An aspartate lies at the edge of a largely hydrophobic pocket in bacterial steroid delta-isomerase, the target considered here. The binder is an antibody Fv that contacts this pocket and the loops around it.

Target sequence: MPTHDQMVAAVHGYVNAFANNDPAAVAALFAPDATVEDPIGSPQHKGHDAILAFYTESMKTGAKLTLEGPIRTAGDYAAFAFSVSLAFKDTARIDVIDTFRFNEDGKVVEMRAYFGPNNMQGM

Starting Fv: VH: QVQLVQSGAEVKKPGASVKVSCKGSGYIDIKLLEHWVRQAPGQRLEWIGEIYPAEDVIRYNQKFKGRVTLTVDISASTAYMELSSLRSEDTAVYYCARDSEETNVASIWGQGTLVTVSS VL: DVVMTQSPLSLPVTPGEPASISCRSSQSLLLIGGYQMLNWYLQKPGQSPQLLIYGASLRASGVPDRFSGSGSGTDFTLKISRVEAEDVGVYYCMQNWDEESTFGQGTKVEIK

Backbone model:
Amino acid sequence: MPTHDQMVAAVHGYVNAFANNDPAAVAALFAPDATVEDPIGSPQHKGHDAILAFYTESMKTGAKLTLEGPIRTAGDYAAFAFSVSLAFKDTARIDVIDTFRFNEDGKVVEMRAYFGPNNMQGM
Amino acid sequence: QVQLVQSGAEVKKPGASVKVSCKGSGYIDIKLLEHWVRQAPGQRLEWIGEIYPAEDVIRYNQKFKGRVTLTVDISASTAYMELSSLRSEDTAVYYCARDSEETNVASIWGQGTLVTVSS
Amino acid sequence: DVVMTQSPLSLPVTPGEPASISCRSSQSLLLIGGYQMLNWYLQKPGQSPQLLIYGASLRASGVPDRFSGSGSGTDFTLKISRVEAEDVGVYYCMQNWDEESTFGQGTKVEIK
């Protein structure tokens, strides 16, 4: 079972990877057979190479994540709210909730992001 | 639900200015963008610019730099576009548009204002 | 500037048949996550533009389900599963990824 502290550390690792423009650091959080569905309803990215490619492309915006409130954990899940700022649109803000599900080794096996156009401002 | 009504058609001479108004039926949500788009006869839609009222930030097509001024009168629920130093190629229908909260893209459009620039 | 290129520019169709319009951008329109800053508009004859699809694949309120959008990155498609007479007009893709929004050339759909 992942501990609360392991799951919180992974969330901070995710946020810090965006701050450092480091998609490899994001990919390292994931198990080899993990999935990313971002946003919910979009095609999943499966496995290390697809996840790395996805985050490499996403970080071209210069996105930075700011946690909004505490990180929630229950069982092998973490859920956290954050806002996104963009380097090229300084008025832009996107409000997102992510969920991570973890394996026994503390790696993310499933990531889902919840946001849509009604969570955007200043775009 | 929200409707945008633009000011009437204008005929101008080269070198003049035109100011087109766009009045909404509801109040302006300052977190939603106000856009201006034009369409010359037989041509594609062309984005002119937008204003984000919450931070009073204006973005515009560099093609119009120095000639276009976008403003919003929040209390009157009215957006304005002023285009100066008019040329014949500025003859077009000018549209205002407003983002909706659902889509956060230009989804509510005015009826258009024909501006004709001729000598 | 982000250049938007549509194909075809003219699309005569028979009512009841499918239609497909391609839109390509000069750069990726991916925001954060998988959200695509690509939108589709229809301008019917004599009317203002109306939003059909936003975020590449989301139908605007009131748009019939025969309209669907797909694609990601630089390559996007609008499909009409069965064209109706009311669907005639000019279809535009538009990007709002960049600070300067841009439209494609338009695709004129007409009944043949």

Residues are numbered sequentially along each chain, not by an antibody scheme. All structures and binding changes described here are computed predictions, not experimental observations. Each mutant is compared with the parent sequence, meaning the best design up to that point.

The first mutation is light-chain E99L, in CDR-L3, where the glutamate only grazes target Phe88 and Lys89. Predicted binding is stronger, and the mutant becomes the parent sequence. Leucine rests against Lys89, which suggests that the lysine's hydrocarbon stem is more useful to this position than its charge.

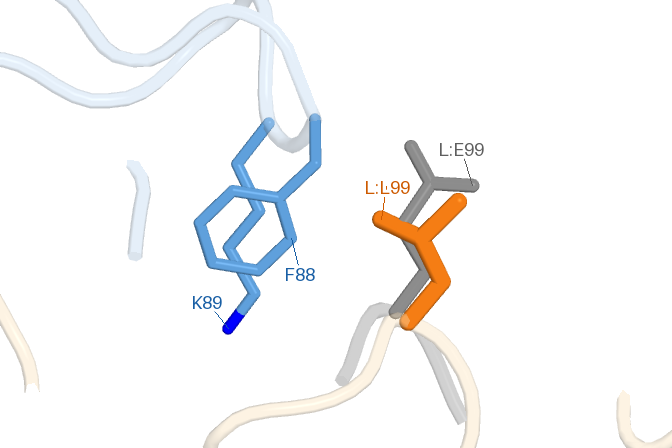
Light-chain E99L with target Phe88 and Lys89, showing the old side chain in gray, the new one in orange and the target's residues in blue. Here and below, any dashes link polar atoms that lie close in one sampled model; a bond that most other predictions lack is treated as absent in the text.

Heavy-chain L33N and light-chain L30F are made together, replacing leucines that lie against target Gly122 and Glu57, respectively. The pair is predicted to stabilize the complex and is kept. The asparagine merely brushes target Met123, while the phenylalanine reaches target Phe54 as well as Glu57. Added aromatic packing may explain the gain, but neither mutation is tested alone.

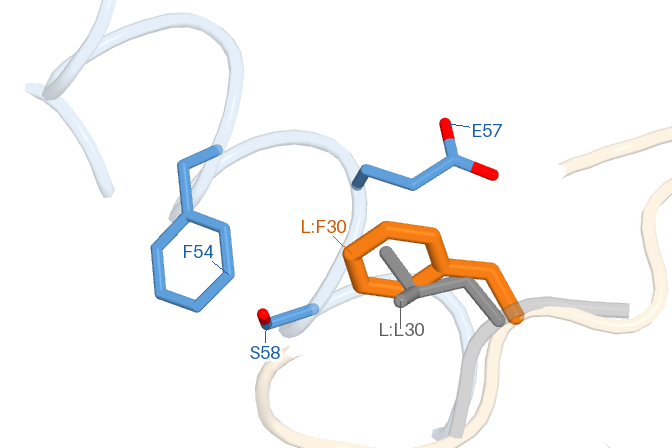
Light-chain L30F with target Phe54, Glu57 and Ser58.

In CDR-H2, heavy-chain V57Q replaces a valine that touches target Thr91. The mutation is predicted to be neutral, so valine stays. Glutamine hydrogen-bonds to target Asp90 and Thr91, but light-chain contacts with target Phe115 and Met123 are lost. The new bonds may only repay the cost of taking polar groups out of water.

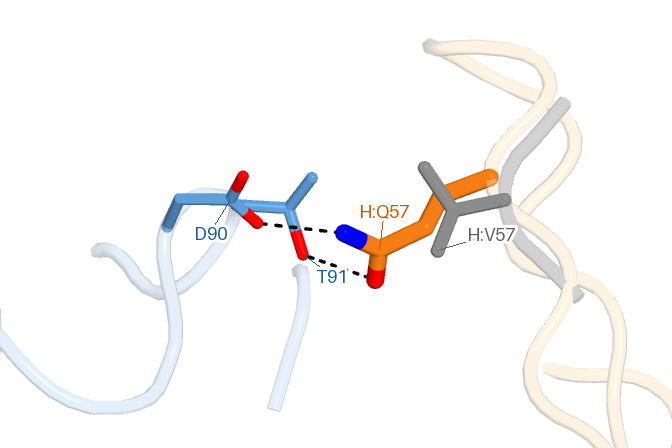
Heavy-chain V57Q with target Asp90 and Thr91.

The next mutant combines light-chain G34S and W97L. The glycine shares a backbone hydrogen bond with target Asp38; the tryptophan lies on target Phe88 and bonds through its backbone to Lys89. The calculation favors the pair, and both are carried forward. Those contacts survive, and serine adds hydrogen bonds to the Asp38 backbone and target His45. A small hydroxyl plausibly suits this polar spot, although the leucine may share the credit.

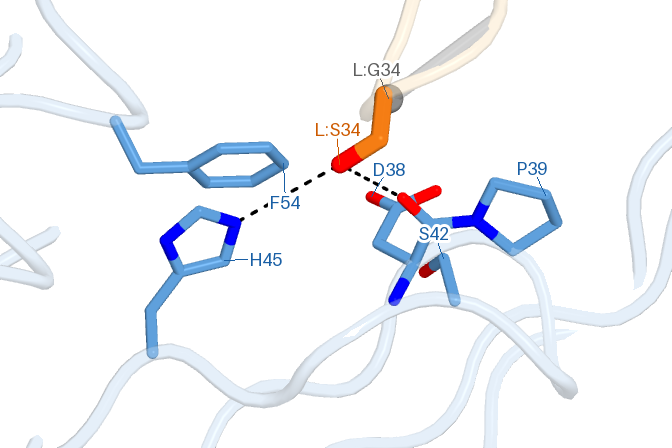
Light-chain G34S with target Asp38, Pro39, Ser42, His45 and Phe54.

Light-chain S34T then adds a methyl group to the serine bonded to target Asp38 and His45. Predicted binding is weaker, and serine is retained. Threonine keeps the backbone bond and touches target Ser42, but loses both side-chain hydrogen bonds. Its branch probably turns the hydroxyl away from its partners.

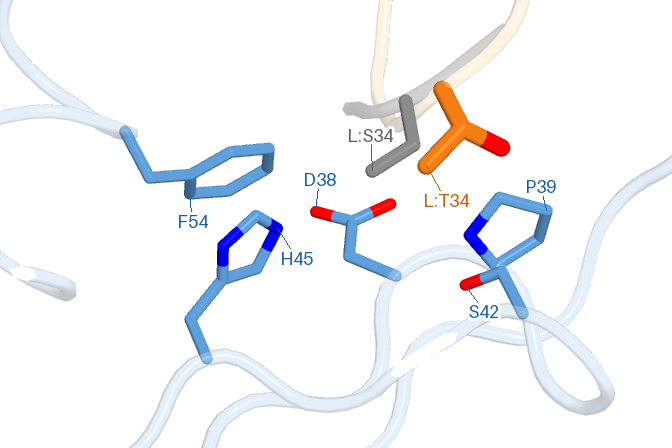
Light-chain S34T with target Asp38, Ser42 and His45.

Heavy-chain Y52H and N104W alter two loops at once. The tyrosine contacts target Thr91 and Gly122 and hydrogen-bonds to Gln121; the asparagine, in CDR-H3, bonds to the target backbone at Pro117 and Met120. This mutant is predicted to destabilize the complex greatly and is discarded. Histidine meets target Gly122 and Met123, while tryptophan lies on Pro117 and Asn118 without the asparagine's bonds. A bulky ring may fit poorly against this loop, though either mutation could be responsible.

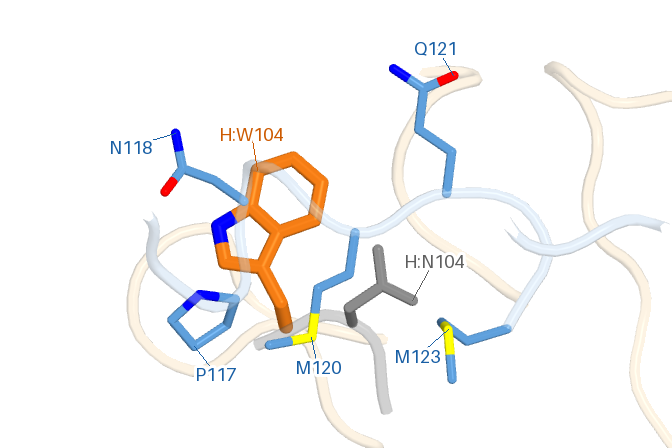
Heavy-chain N104W with target Pro117, Asn118 and Met120.

Heavy-chain N104L replaces the same backbone-bonded asparagine, and light-chain L97W returns tryptophan to the place where leucine touches target Phe88. The calculation strongly disfavors the combination, and neither is kept. The new heavy-chain leucine contacts target Met120 but has no side-chain donor; tryptophan still meets Phe88 but loses the backbone bond to target Lys89. Lost polar contacts at both sites may contribute.

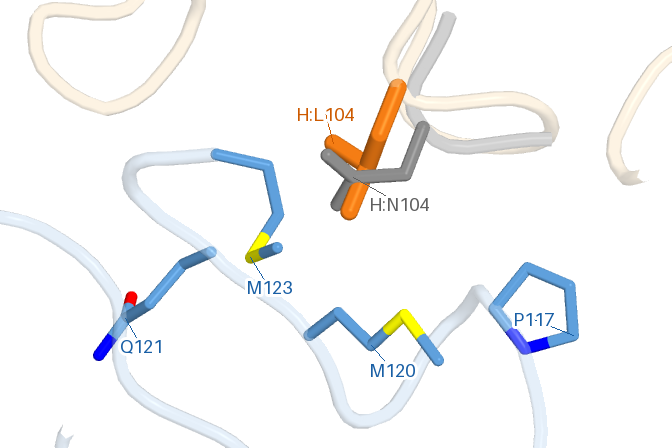
Heavy-chain N104L with target Pro117, Met120, Gln121 and Met123.

Light-chain I32Y changes a CDR-L1 residue that points into the pocket, against target Val84, Ile94 and Phe115. It is predicted to be beneficial and enters the parent sequence. Tyrosine preserves those contacts and extends to target Phe18, Ala63, Leu65 and Phe82. The likely reason is that the longer aromatic side chain fills hydrophobic space that isoleucine leaves empty. Because this mutation is made alone, the gain can be assigned to it.

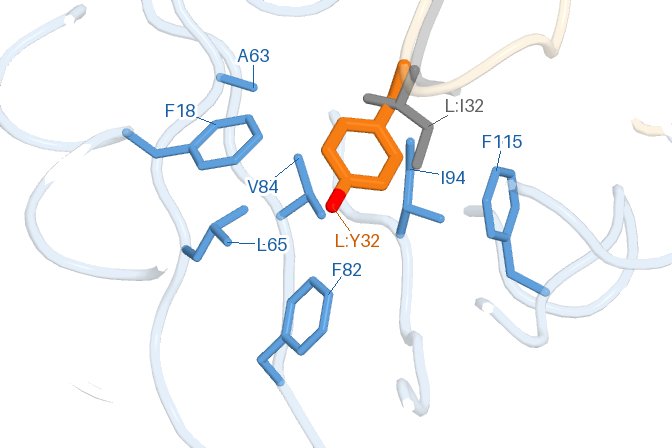
Light-chain I32Y with target Phe18, Ala63, Leu65, Phe82, Val84, Ile94 and Phe115.

Heavy-chain Y52L removes the ring that contacts target Thr91 and Gly122, along with its hydrogen bond to Gln121. Predicted binding is essentially unchanged, and tyrosine remains. Leucine maintains the packing without the bond, so that bond appears to contribute little.

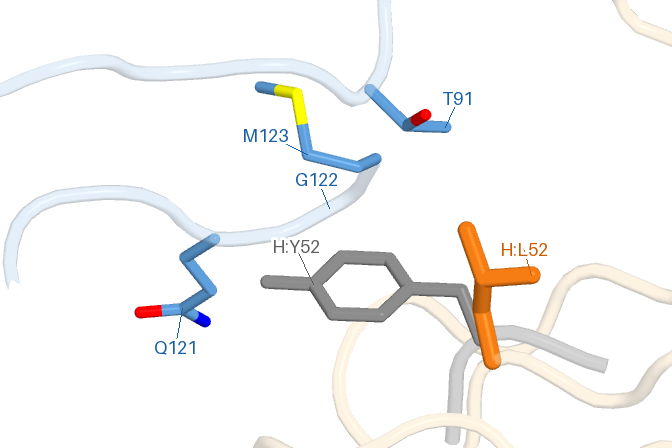
Heavy-chain Y52L with target Thr91, Gln121, Gly122 and Met123.

With light-chain S34R, a long, charged side chain replaces the serine bonded to the backbone of target Asp38. The mutation is predicted to be deleterious and is dropped. Arginine forms a salt bridge with Asp38, hydrogen-bonds to target Ser58 and touches Phe54 and Phe115, yet both bonds to the Asp38 backbone disappear. Together with the threonine result, this suggests that serine's close hydrogen-bond geometry is worth more than added contacts or complementary charge.

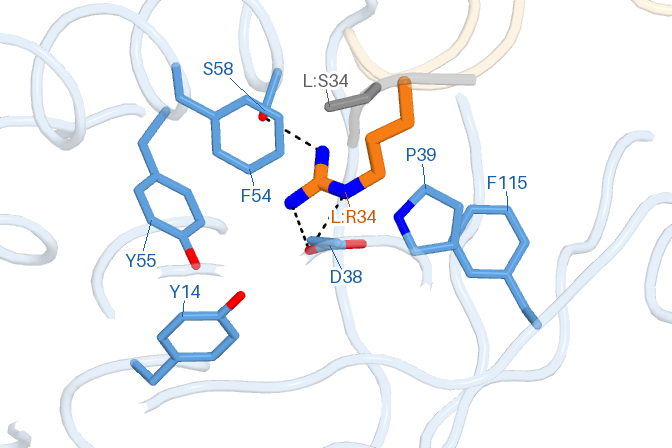
Light-chain S34R with target Asp38, Phe54, Ser58 and Phe115.

Heavy-chain N104S is paired with light-chain G33M. The asparagine bonds to target Pro117 and Met120, and the glycine's backbone to target Ser58. The calculation shows no clear preference, leaving the parent sequence as it is. Serine retains only packing with Pro117. Methionine contacts target Phe18, Asp38, Phe54 and Tyr55, but neighboring light-chain residues lose their hold on target Glu57 and Thr61. Gains and losses may cancel.

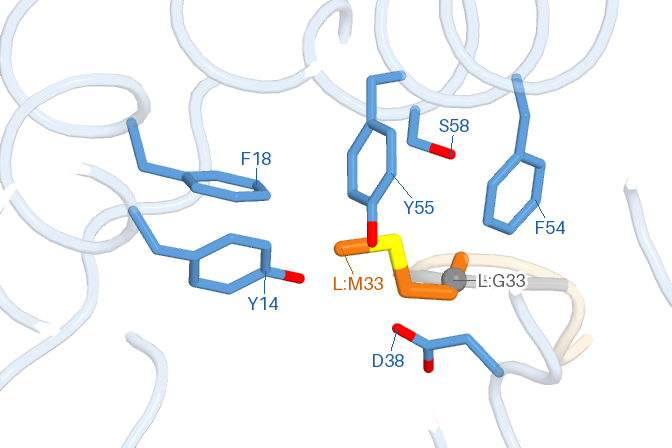
Light-chain G33M with target Phe18, Asp38, Phe54, Tyr55 and Ser58.

Another mutant introduces two valines, heavy-chain K31V and light-chain Y32V. The lysine lies against target Gln121, and the tyrosine spans the pocket from target Phe18 to Phe115. Predicted binding is much weaker, and both are rejected. The heavy-chain valine makes no lasting contact, while the light-chain valine reaches only target Ile94 and Phe115. Emptying the pocket is a likely cause, consistent with I32Y, but a cost from losing the lysine cannot be excluded.

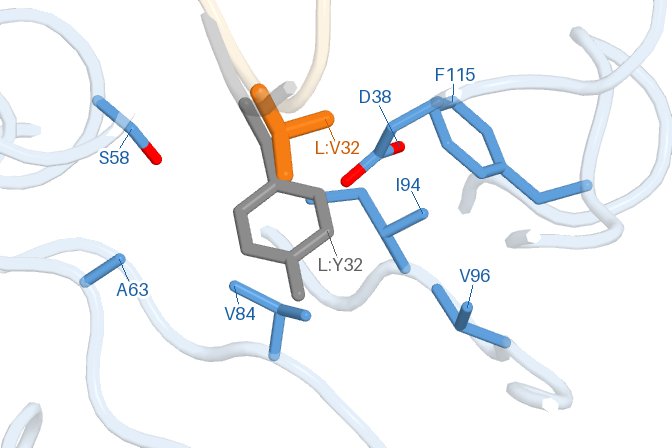
Light-chain Y32V with target Ala63, Val84, Ile94, Val96 and Phe115.

Heavy-chain N104Y and light-chain D98Y replace the asparagine bonded to target Pro117 and Met120 and an aspartate whose backbone bonds to target Lys89. The pair is predicted to destabilize the complex and is not adopted. The light-chain tyrosine keeps its backbone bond and adds contact with target Phe88. The heavy-chain tyrosine lies on target Pro117 and Asn118, with no hydrogen bonds. Every mutant with a bulkier residue at this heavy-chain position has been disfavored, whereas the one with serine was tolerated. This suggests a preference for small polar side chains, although each carried a second mutation.

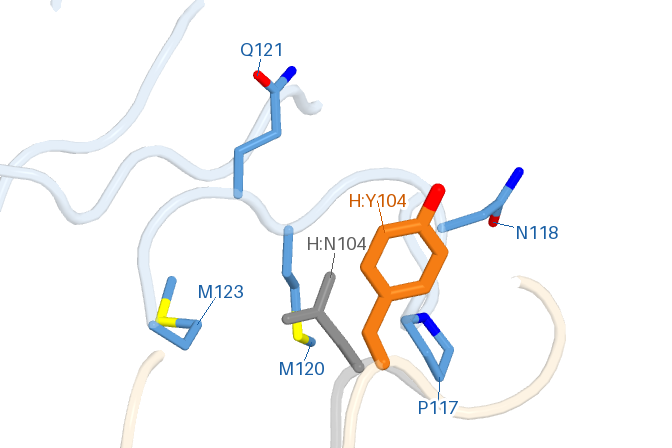
Heavy-chain N104Y with target Pro117, Asn118 and Met120.

Light-chain G33M appears again, now with light-chain L97H. The glycine bonds to target Ser58, and the leucine contacts target Phe88 and Lys89. The mutant is predicted to be neutral and is set aside. Histidine reproduces the leucine's contacts, and methionine again gains pocket packing while its loop loses contacts with target Glu57 and Thr61. A similar result with a different partner supports the idea of an even trade.

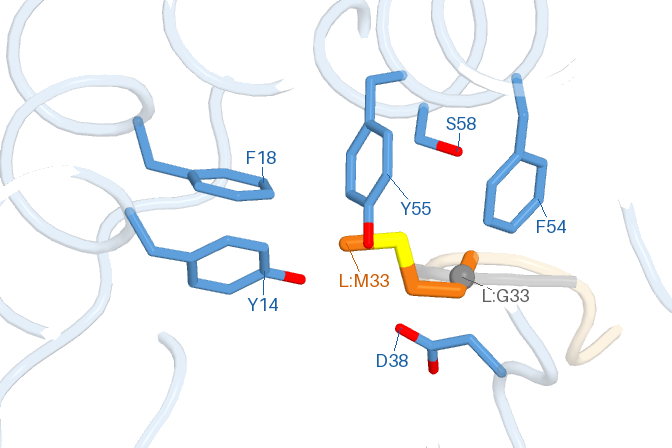
Light-chain G33M with target Tyr14, Phe18, Asp38, Phe54, Tyr55 and Ser58.

Light-chain S28G removes a side chain that hydrogen-bonds to target Glu57. Predicted binding is about the same, so serine stays. Glycine has no persistent contact with the target, suggesting that water can replace this bond at little cost.

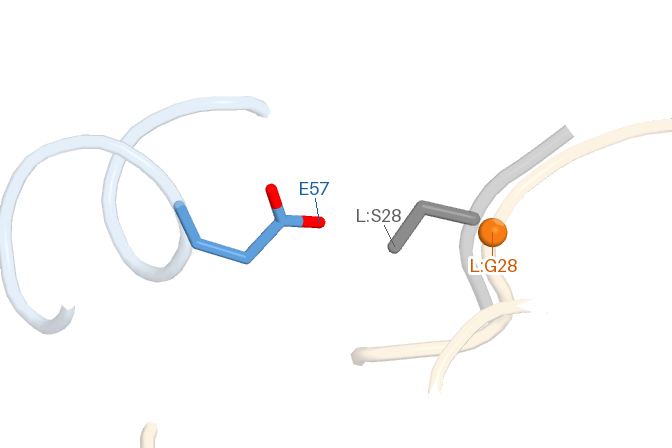
Light-chain S28G with target Glu57.

The best design carries heavy-chain L33N and light-chain L30F, I32Y, G34S, W97L and E99L. Its predicted binding is much stronger than that of the starting Fv, and its interface is modelled with confidence.

Final Fv: VH: QVQLVQSGAEVKKPGASVKVSCKGSGYIDIKLNEHWVRQAPGQRLEWIGEIYPAEDVIRYNQKFKGRVTLTVDISASTAYMELSSLRSEDTAVYYCARDSEETNVASIWGQGTLVTVSS VL: DVVMTQSPLSLPVTPGEPASISCRSSQSLFLYGSYQMLNWYLQKPGQSPQLLIYGASLRASGVPDRFSGSGSGTDFTLKISRVEAEDVGVYYCMQNLDLESTFGQGTKVEIK

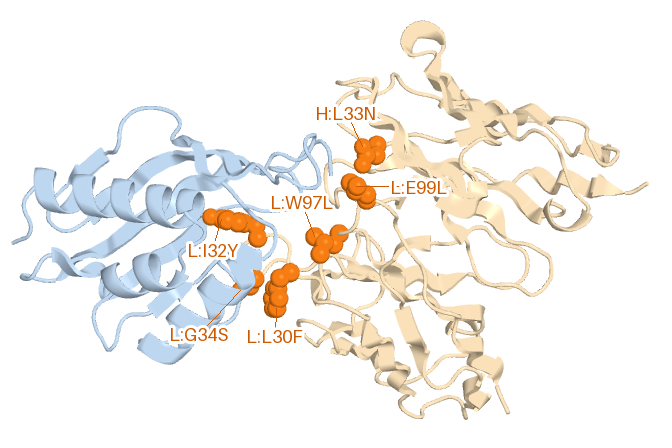
The whole final complex, with the target in pale blue, the binder in pale orange and side chains that differ from the start as orange spheres.

For this target, the predictions favor an interface built around CDR-L1. Light-chain position 32 is best served by a large aromatic residue that reaches target Phe18, Leu65 and Phe82, and light-chain position 34 by a small, unbranched hydroxyl side chain that bonds to the backbone of target Asp38. Outside the pocket, they favor CDR-L3 backbone bonds to target Lys89, with leucine at light-chain position 99 alongside. Less certainly, they favor a small polar residue at heavy-chain position 104, next to target Pro117 and Met120.

The changes to avoid, by these predictions, are shrinking the pocket tyrosine, placing a branched or long charged residue at light-chain position 34, and adding bulk at heavy-chain position 104. Hydrogen bonds gained or lost at heavy-chain positions 52 and 57 or light-chain position 28 make little predicted difference, and extra pocket packing offers no clear advantage when it displaces the loop's existing contacts.